# Nanobody mutations at the ApaG domain of F-box only protein 3

The target is the ApaG domain of human F-box only protein 3. Its site consists mostly of beta strands, with helix and loop residues alongside.

Target sequence: VATTGDITVSVSTSFLPELSSVHPPHYFFTYRIRIEMSKDALPEKACQLDSRYWRITNAKGDVEEVQGPGVVGEFPIISPGRVYEYTSCTTFSTTSGYMEGYYTFHFLYFKDKIFNVAIPRFHMACPTFRV

Starting nanobody: QVQLVESGGGLVQPGGSLRLSCAASGFTDPGLREELVGWFRQAPGQGLEAVAAIPRDGSPKYYADSVKGRFTISRDNSKNTLYLQMNSLRAEDTAVYYCAAFMRVPGSSLEFDAYWGQGTLVTVSS

Predicted structure:
């Protein structure tokens, strides 16, 4: 969980063994993200998500960075009291890894004003192979 | 733009059958990018569970252990439609069922763009 101004980002993860394999090593995970603005936020804080940035690190320390528009093909508007949730996925060639990054938003009423909202680092691991 | 629309959900008695359909558009772009299409479900208060999936090559098909022998996933490429035949339904199969497509982000080895339908409710109750 991370809070940036009036926006809180929460993440949960799942391992999907049915879509994964050991040979070749291919470990499939989903993550569910909850983006919420405080109901006490001023109406002028309403904003729209423009892009996401990810820094993705596997258990060997290999790093990949991803920048892309929106999330899951959408550009959600976040306003006071709104909760937006979405699910996506990633894969690792190792039994574990983690993701972190940020979303870039603009204010609806001040479209030239942009800001970043932190995505907290979250870890994904295959339960069968954890010790 | 990729769009997924599920249909075929509803109320059914235990032991009954339903066939879910997922109508897809935008999958037929030249140089097909989808790595995997499949069915996922979420019961109230539970996490998202993968039910069945077909990779781009059509094989192998993946089934959750809880549905093996009862559910069959299929794809009709001429209609851009994904199907899930659900037989011998049980109360624990009650969930919202989602069709999903995963397309590798260009230039990425780890990240996918995920496309999800809005879901169709399946209720198995007497």
């Amino acid at each position: 969980v991370a809070t940036t101004g009036d926006i809180t980002v929460s993440v949960s993860t799942s391992f999907l063994p049915e879509l994964s394999s050991v040979h070749p090593p291919h470990y499939f995970f989903t993550y569910r993200i909850r983006i919420e603005m405080s109901k006490d936020a001023l109406p002028e804080k309403a904003c729209q998500l423009d892009s996401r940035y990810w820094r993705i690190t596997n258990a060997k320390g290999d790093v990949e960075e991803v920048q892309g528009p929106g999330v899951v093909g959408e550009f959600p508007i976040i306003s006071p009291g709104r909760v937006y949730e979405y699910t996506s996925c990633t894969t690792f060639s190792t039994t574990s890894g983690y993701m972190e990054g940020y979303y870039t938003f603009h204010f609806l009423y001040f479209k030239d004003k942009i800001f970043n909202v932190a995505i907290p680092r979250f870890h994904m691991a295959c339960p069968t192979f954890r010790v | 733009q990729v769009q997924l629309v599920e249909s075929g959900g509803g109320l059914v008695q235990p032991g009954g059958s339903l066939r879910l359909s997922c109508a897809a558009s935008g999958f037929t772009d030249p140089g097909l990018r989808e790595e995997l299409v499949g069915w996922f479900r979420q019961a109230p208060g539970q996490g998202l569970e993968a039910v069945a999936a077909i990779p781009r090559d059509g094989s192998p098909k993946y089934y959750a252990d809880s549905v093996k022998g009862r559910f069959t996933i299929s794809r009709d490429n001429s209609k851009n439609t994904l199907y899930l035949q659900m037989n011998s339904l049980r109360a624990e199969d009650t969930a919202v069922y989602y069709c999903a497509a995963f397309m590798r982000v260009p230039g990425s080895s780890l990240e996918f763009d995920a496309y999800w339908g809005q879901g169709t409710l399946v209720t198995v109750s007497s």

Numbering is sequential along each chain, without an antibody scheme, and CDR1 to CDR3 are the binder's variable loops. All structures and outcomes here are computed predictions that no experiment has verified.

## Trial 1: Tyr62 to Leu, Ser109 to Tyr, Phe112 to Glu

The starting binder cannot be placed reliably on the target, so its contacts are unknown. Do these CDR2 and CDR3 mutations make it a stronger partner?

Result: No, a weaker one is predicted. The variant's placement is also uncertain, so contacts offer no explanation.

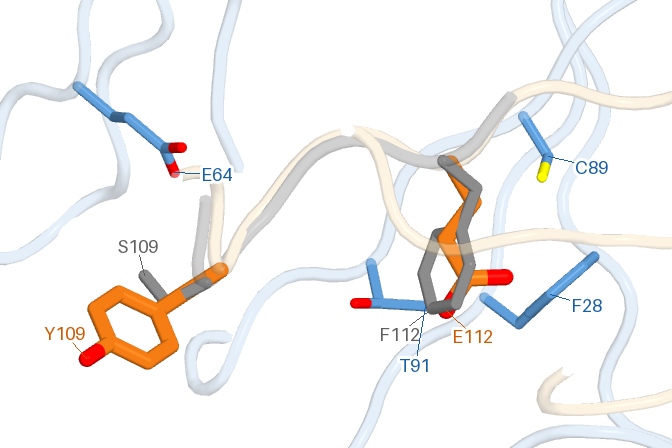
Phe112 to Glu and Ser109 to Tyr, old side chains gray and new orange, with target Phe28, Glu64 and Cys89 in blue. The close-ups each come from a single predicted structure, whose polar contacts are dashed; the text follows the consensus of the predictions, so the two can differ.

## Trial 2: Leu36 to Val, Ala53 to Tyr, Glu111 to Tyr

One residue changes in each CDR, again with no known contacts. Is binding gained or reduced?

Result: Neither; predicted binding is about unchanged. Placement stays unresolved, and the start remains the current lead.

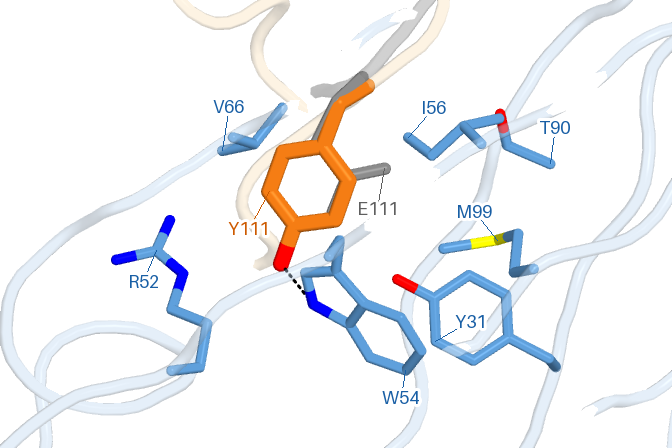
Glu111 to Tyr, with target Tyr31, Trp54 and Val66.

## Trial 3: Pro55 to Lys, Ser109 to Lys, Leu110 to Asn

The unplaced binder receives lysines in CDR2 and CDR3, plus a small amide in CDR3. Is binding diminished?

Result: No; predicted binding is greatly enhanced, and this becomes the current lead. Binder Asn110 pairs backbones with target Thr91, hydrogen-bonds to Glu64 and Thr90, and rests against Ile56. The binder's Lys109 backbone also bonds to target Glu64, while Lys55 bonds to the target's Leu19 backbone and touches its Phe28. This network plausibly anchors CDR3 along a strand, though no mutation earns individual credit.

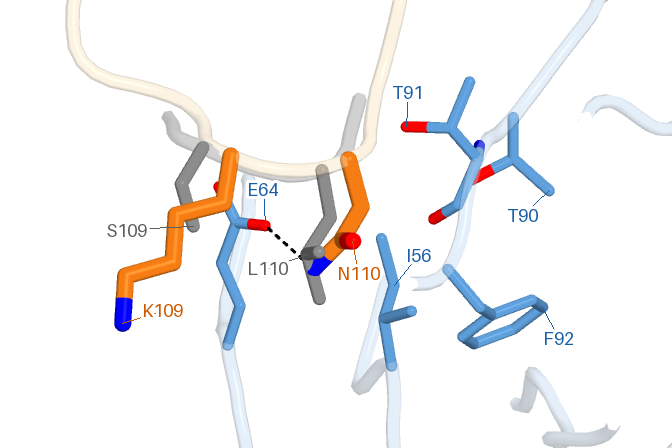
Leu110 to Asn and Ser109 to Lys, with target Glu64, Thr90 and Thr91.

## Trial 4: Leu36 to Tyr, Lys61 to Tyr, Asn110 to Met

Binder Leu36 touches target Leu19 and Phe28, Lys61 in CDR2 grazes target Glu18, and Asn110 bonds to target Glu64. Does the target get a stronger partner?

Result: No, an equivalent one is predicted, so the current lead stays. Met110 loses the side-chain bond but reaches target Asn58, Asp62 and Phe92. Target Leu19 loses binder Tyr36 and Tyr62 as partners and gains Tyr61 and Phe102. These exchanges may cancel.

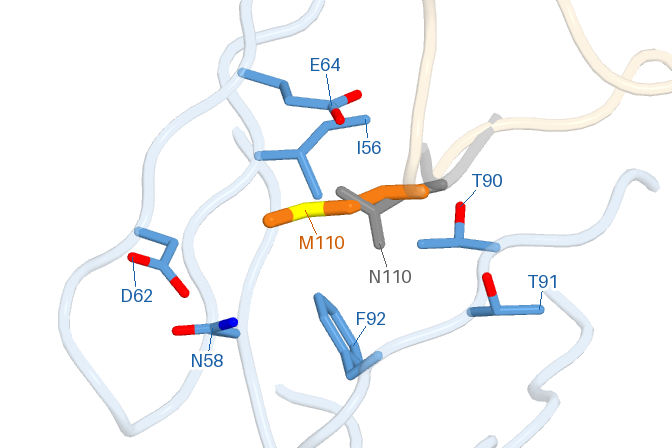
Asn110 to Met, with target Asn58, Glu64 and Phe92.

## Trial 5: Asn110 to Arg, Glu111 to Leu, Phe112 to Leu

Beside the binder's Asn110, Glu111 bonds to target Tyr31, and Phe112 lies against target Cys89 and Thr91. Is binding gained or reduced when all three change?

Result: Reduced, in the prediction. Leu111 finds a hydrophobic patch, but Arg110 lacks the side-chain hydrogen bond to target Glu64, and Leu112 no longer reaches target Thr91. Either loss might outweigh the added packing.

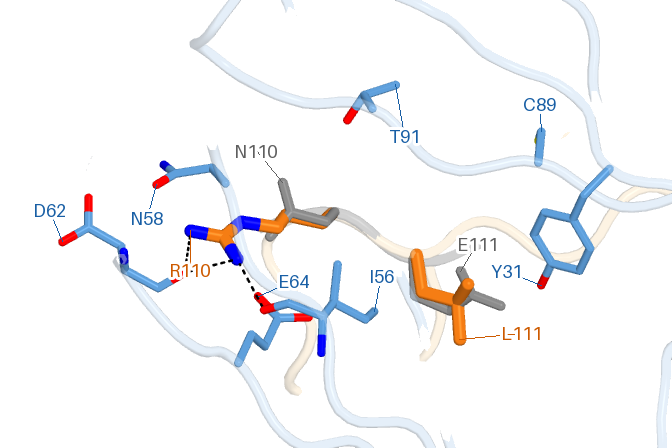
Asn110 to Arg and Glu111 to Leu, with target Tyr31, Ile56 and Glu64.

## Trial 6: Glu111 to Val, Phe112 to Trp

Binder Glu111 touches target Tyr31 and Val66, and Phe112 covers target Cys89. Is binding diminished with a short branched side chain and a larger ring?

Result: No, computed binding is undiminished but no better, so neither is kept. Val111 trades target Tyr31 for Ile56, and Trp112 adds target Thr90, perhaps an even exchange.

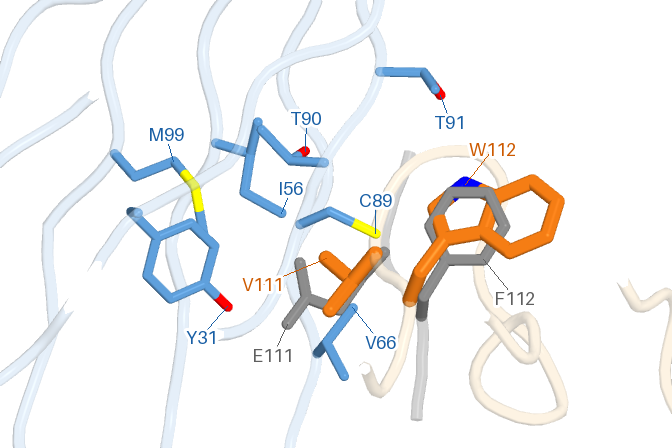
Glu111 to Val and Phe112 to Trp, with target Ile56, Val66 and Cys89.

## Trial 7: Val105 to Ala, Lys109 to Thr, Glu111 to Asn

In CDR3, Val105 brushes target Arg52, the Lys109 backbone bonds to target Glu64, and Glu111 bonds to target Tyr31. Do the replacements make a stronger partner?

Result: No, a weaker one is expected. Both bonds survive, but the binder shifts, losing packing on target Leu19 and Thr91, which may explain the decline.

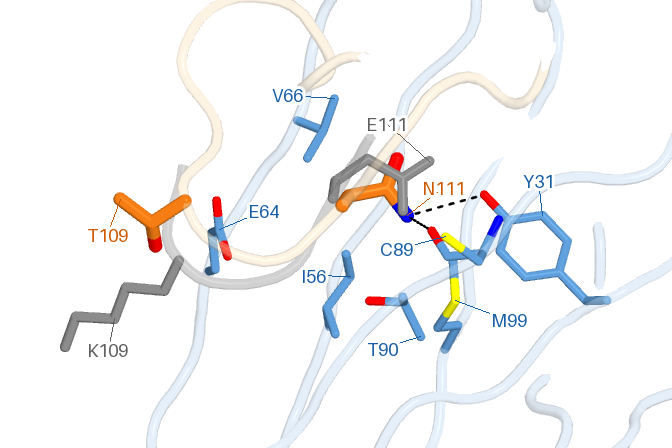
Glu111 to Asn and Lys109 to Thr, with target Tyr31 and Glu64.

## Trial 8: Lys55 to Val, Asn110 to Gln

Binder Lys55 bonds to the target's Leu19 backbone, and Asn110 to target Glu64. Is binding gained or reduced with valine and a longer amide?

Result: Predicted binding is reduced. Gln110 keeps its bond, but Val55 only skims target Leu19, and binder Phe112 loses its backbone bond to target Ser88. The missing bonds are a possible cause.

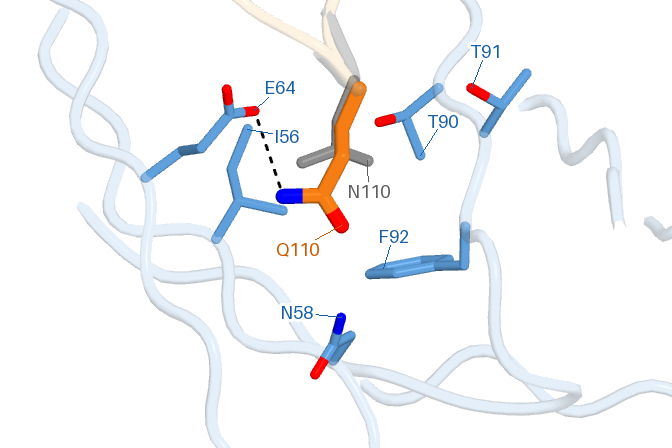
Asn110 to Gln, with target Glu64, Thr91 and Phe92.

## Trial 9: Thr28 to Asp, Glu34 to Pro, Phe102 to Leu

Thr28 and Glu34 in CDR1 make no lasting target contact, while Phe102 in CDR3 sits against target Ser88 and Cys89. Is binding diminished in this variant?

Result: No; modelled binding is enhanced, and all three mutations join the current lead. Leu102 retains only target Cys89, binder Tyr115 gains target Gly73, and Asn110 adds a backbone bond to target Thr91. Leucine may let CDR3 settle closer, though the CDR1 mutations, still out of contact, could help indirectly.

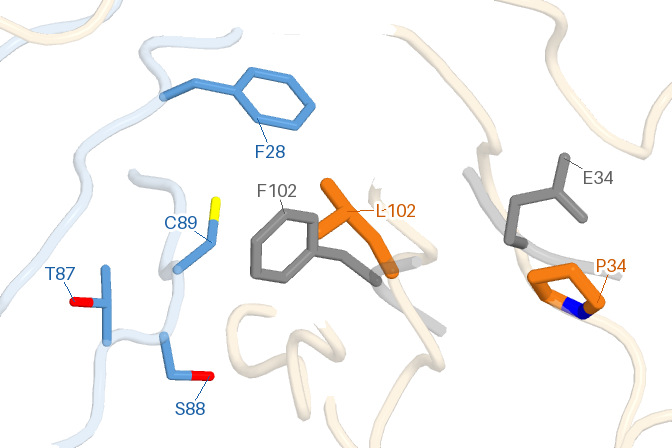
Phe102 to Leu and Glu34 to Pro, with target Ser88 and Cys89.

## Trial 10: Pro60 to Lys, Glu111 to Leu

Pro60 in CDR2 has no stable contact, and binder Glu111 now bonds to target Tyr31 and Thr90. Does this pair give the target a stronger partner?

Result: Yes, a stronger one is predicted, and it becomes the current lead. Leu111 nestles among target Tyr31, Trp54, Ile56 and Val66, while Lys60 stays unengaged. Covering this patch with leucine probably avoids the cost of burying a charge. If so, its companions in trial 5 masked the benefit, but neither trial isolates it.

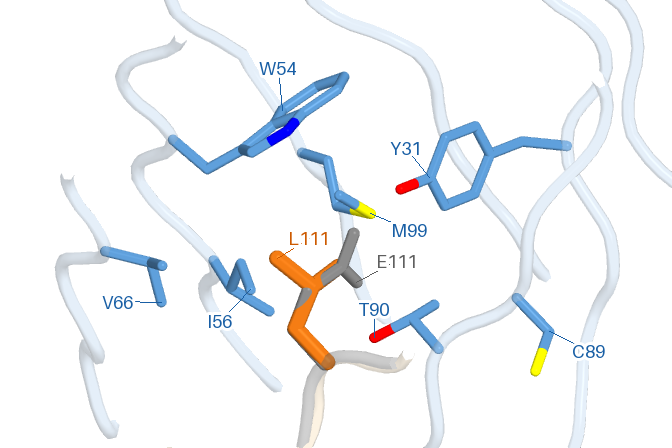
Glu111 to Leu, with target Tyr31, Trp54, Ile56 and Val66.

## Trial 11: Arg56 to Asp, Lys61 to Thr

Neither CDR2 residue consistently touches the target in the current lead. Is binding gained or reduced as the loop becomes more negative?

Result: Neither; expected binding is about the same, and the pair is dropped. The replacements also lack steady contacts, so charge here seems to matter little.

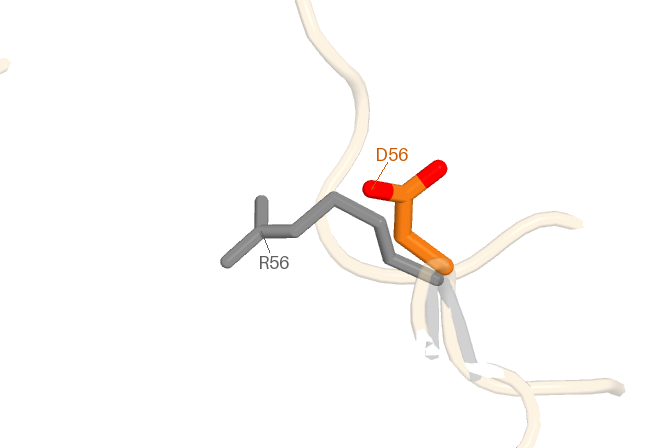
Arg56 to Asp, with no target residue near enough to draw.

## Trial 12: Asn110 to Tyr, Leu111 to Trp, Tyr115 to Trp

In CDR3, Asn110 bonds to target Glu64 and Thr91, Leu111 covers the hydrophobic patch, and Tyr115 lies on target Val72 and Gly73. Is binding diminished with larger side chains?

Result: Yes, predicted binding is sharply diminished. Tyr110 bonds to target Asn58 but forfeits asparagine's side-chain bonds, Trp111 extends to target Arg52, and Trp115 loses steady contact. The bulk probably disturbs how CDR3 sits.

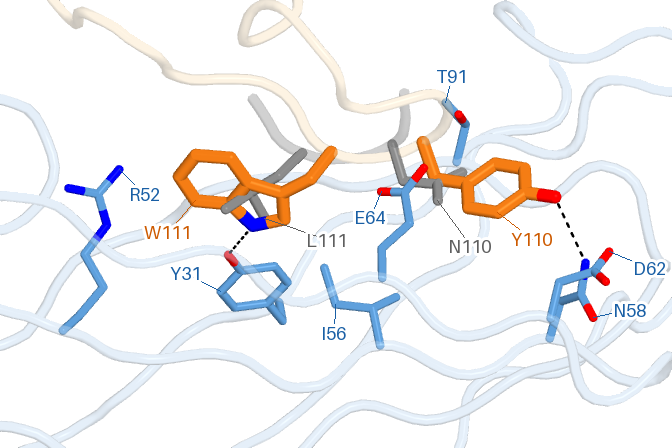
Asn110 to Tyr and Leu111 to Trp, with target Tyr31, Arg52 and Asn58.

## Trial 13: Leu36 to Ser, Ser108 to Thr, Tyr115 to Leu

Binder Leu36 touches target Leu19, Ser108 in CDR3 bonds to target Glu64, and Tyr115 covers target Val72 and Gly73. Is this variant a stronger partner?

Result: No, a far weaker one is predicted. Ser36 keeps its contact, but Thr108 exchanges its hydrogen bond for packing against target Val66, and Leu115 scarcely reaches target Val72. Both CDR3 losses may contribute.

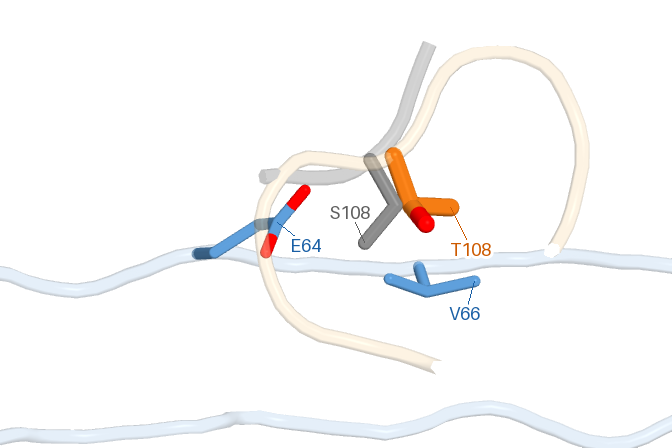
Ser108 to Thr, with target Glu64 and Val66.

## Trial 14: Gly107 to Arg, Lys109 to Tyr, Phe112 to Trp

In CDR3, Gly107 grazes target Glu64, the Lys109 backbone bonds to it, and Phe112 meets target Phe28 and Cys89. Is binding gained or reduced when all three grow?

Result: Computed binding is reduced. Arg107 adds little, Tyr109 leans on target Glu64, and Trp112 gains packing and a hydrogen bond at target Thr91. Binder Asn110 loses its side-chain hold there, suggesting that the two compete.

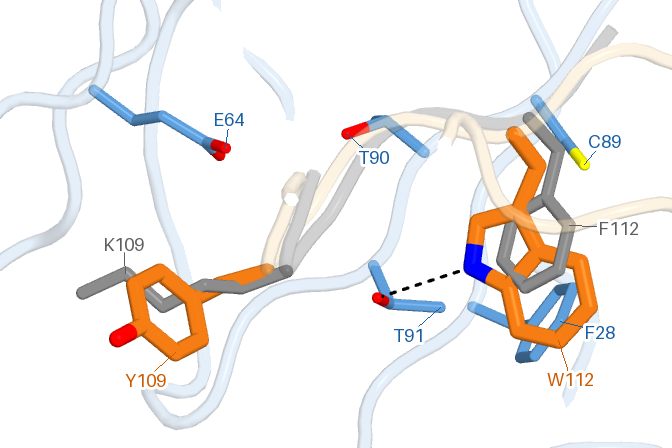
Phe112 to Trp and Lys109 to Tyr, with target Glu64, Cys89 and Thr91.

## The final design

The trial 10 variant ranks best, with far better predicted binding than the start. It carries Thr28 to Asp, Glu34 to Pro, Pro55 to Lys, Pro60 to Lys, Phe102 to Leu, Ser109 to Lys, Leu110 to Asn and Glu111 to Leu.

Final sequence: QVQLVESGGGLVQPGGSLRLSCAASGFDDPGLRPELVGWFRQAPGQGLEAVAAIKRDGSKKYYADSVKGRFTISRDNSKNTLYLQMNSLRAEDTAVYYCAALMRVPGSKNLFDAYWGQGTLVTVSS

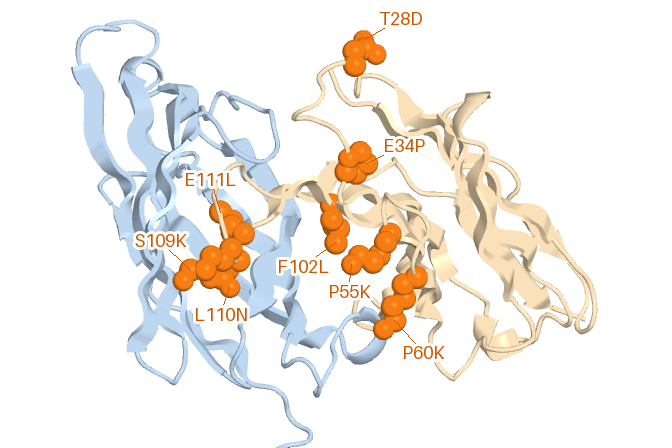
The whole final complex, target pale blue and binder pale orange, with side chains that differ from the start as orange spheres.

## What this target wants

The predictions favor a CDR3 whose backbone hydrogen-bonds along the target strand from Ser88 to Thr91. They prefer small polar side chains at binder positions 108 and 110 facing target Glu64, and a medium hydrophobic one at 111 against target Tyr31, Trp54, Ile56 and Val66. Aromatic rings suit positions 112 and 115: phenylalanine on target Phe28 and Cys89, and tyrosine on target Val72 and Gly73.

In support, binder Asp113 forms a salt bridge with target Arg52, Trp116 holds target Thr87, and the binder's Leu36, Phe40 and Tyr62 cover target Leu16 and Leu19.

Because the mutations come in groups, each preference is an inference. With that caution, the predictions argue against crowding CDR3 with several large side chains, replacing Tyr115, or trading the hydrogen bonds to target Glu64 for extra packing.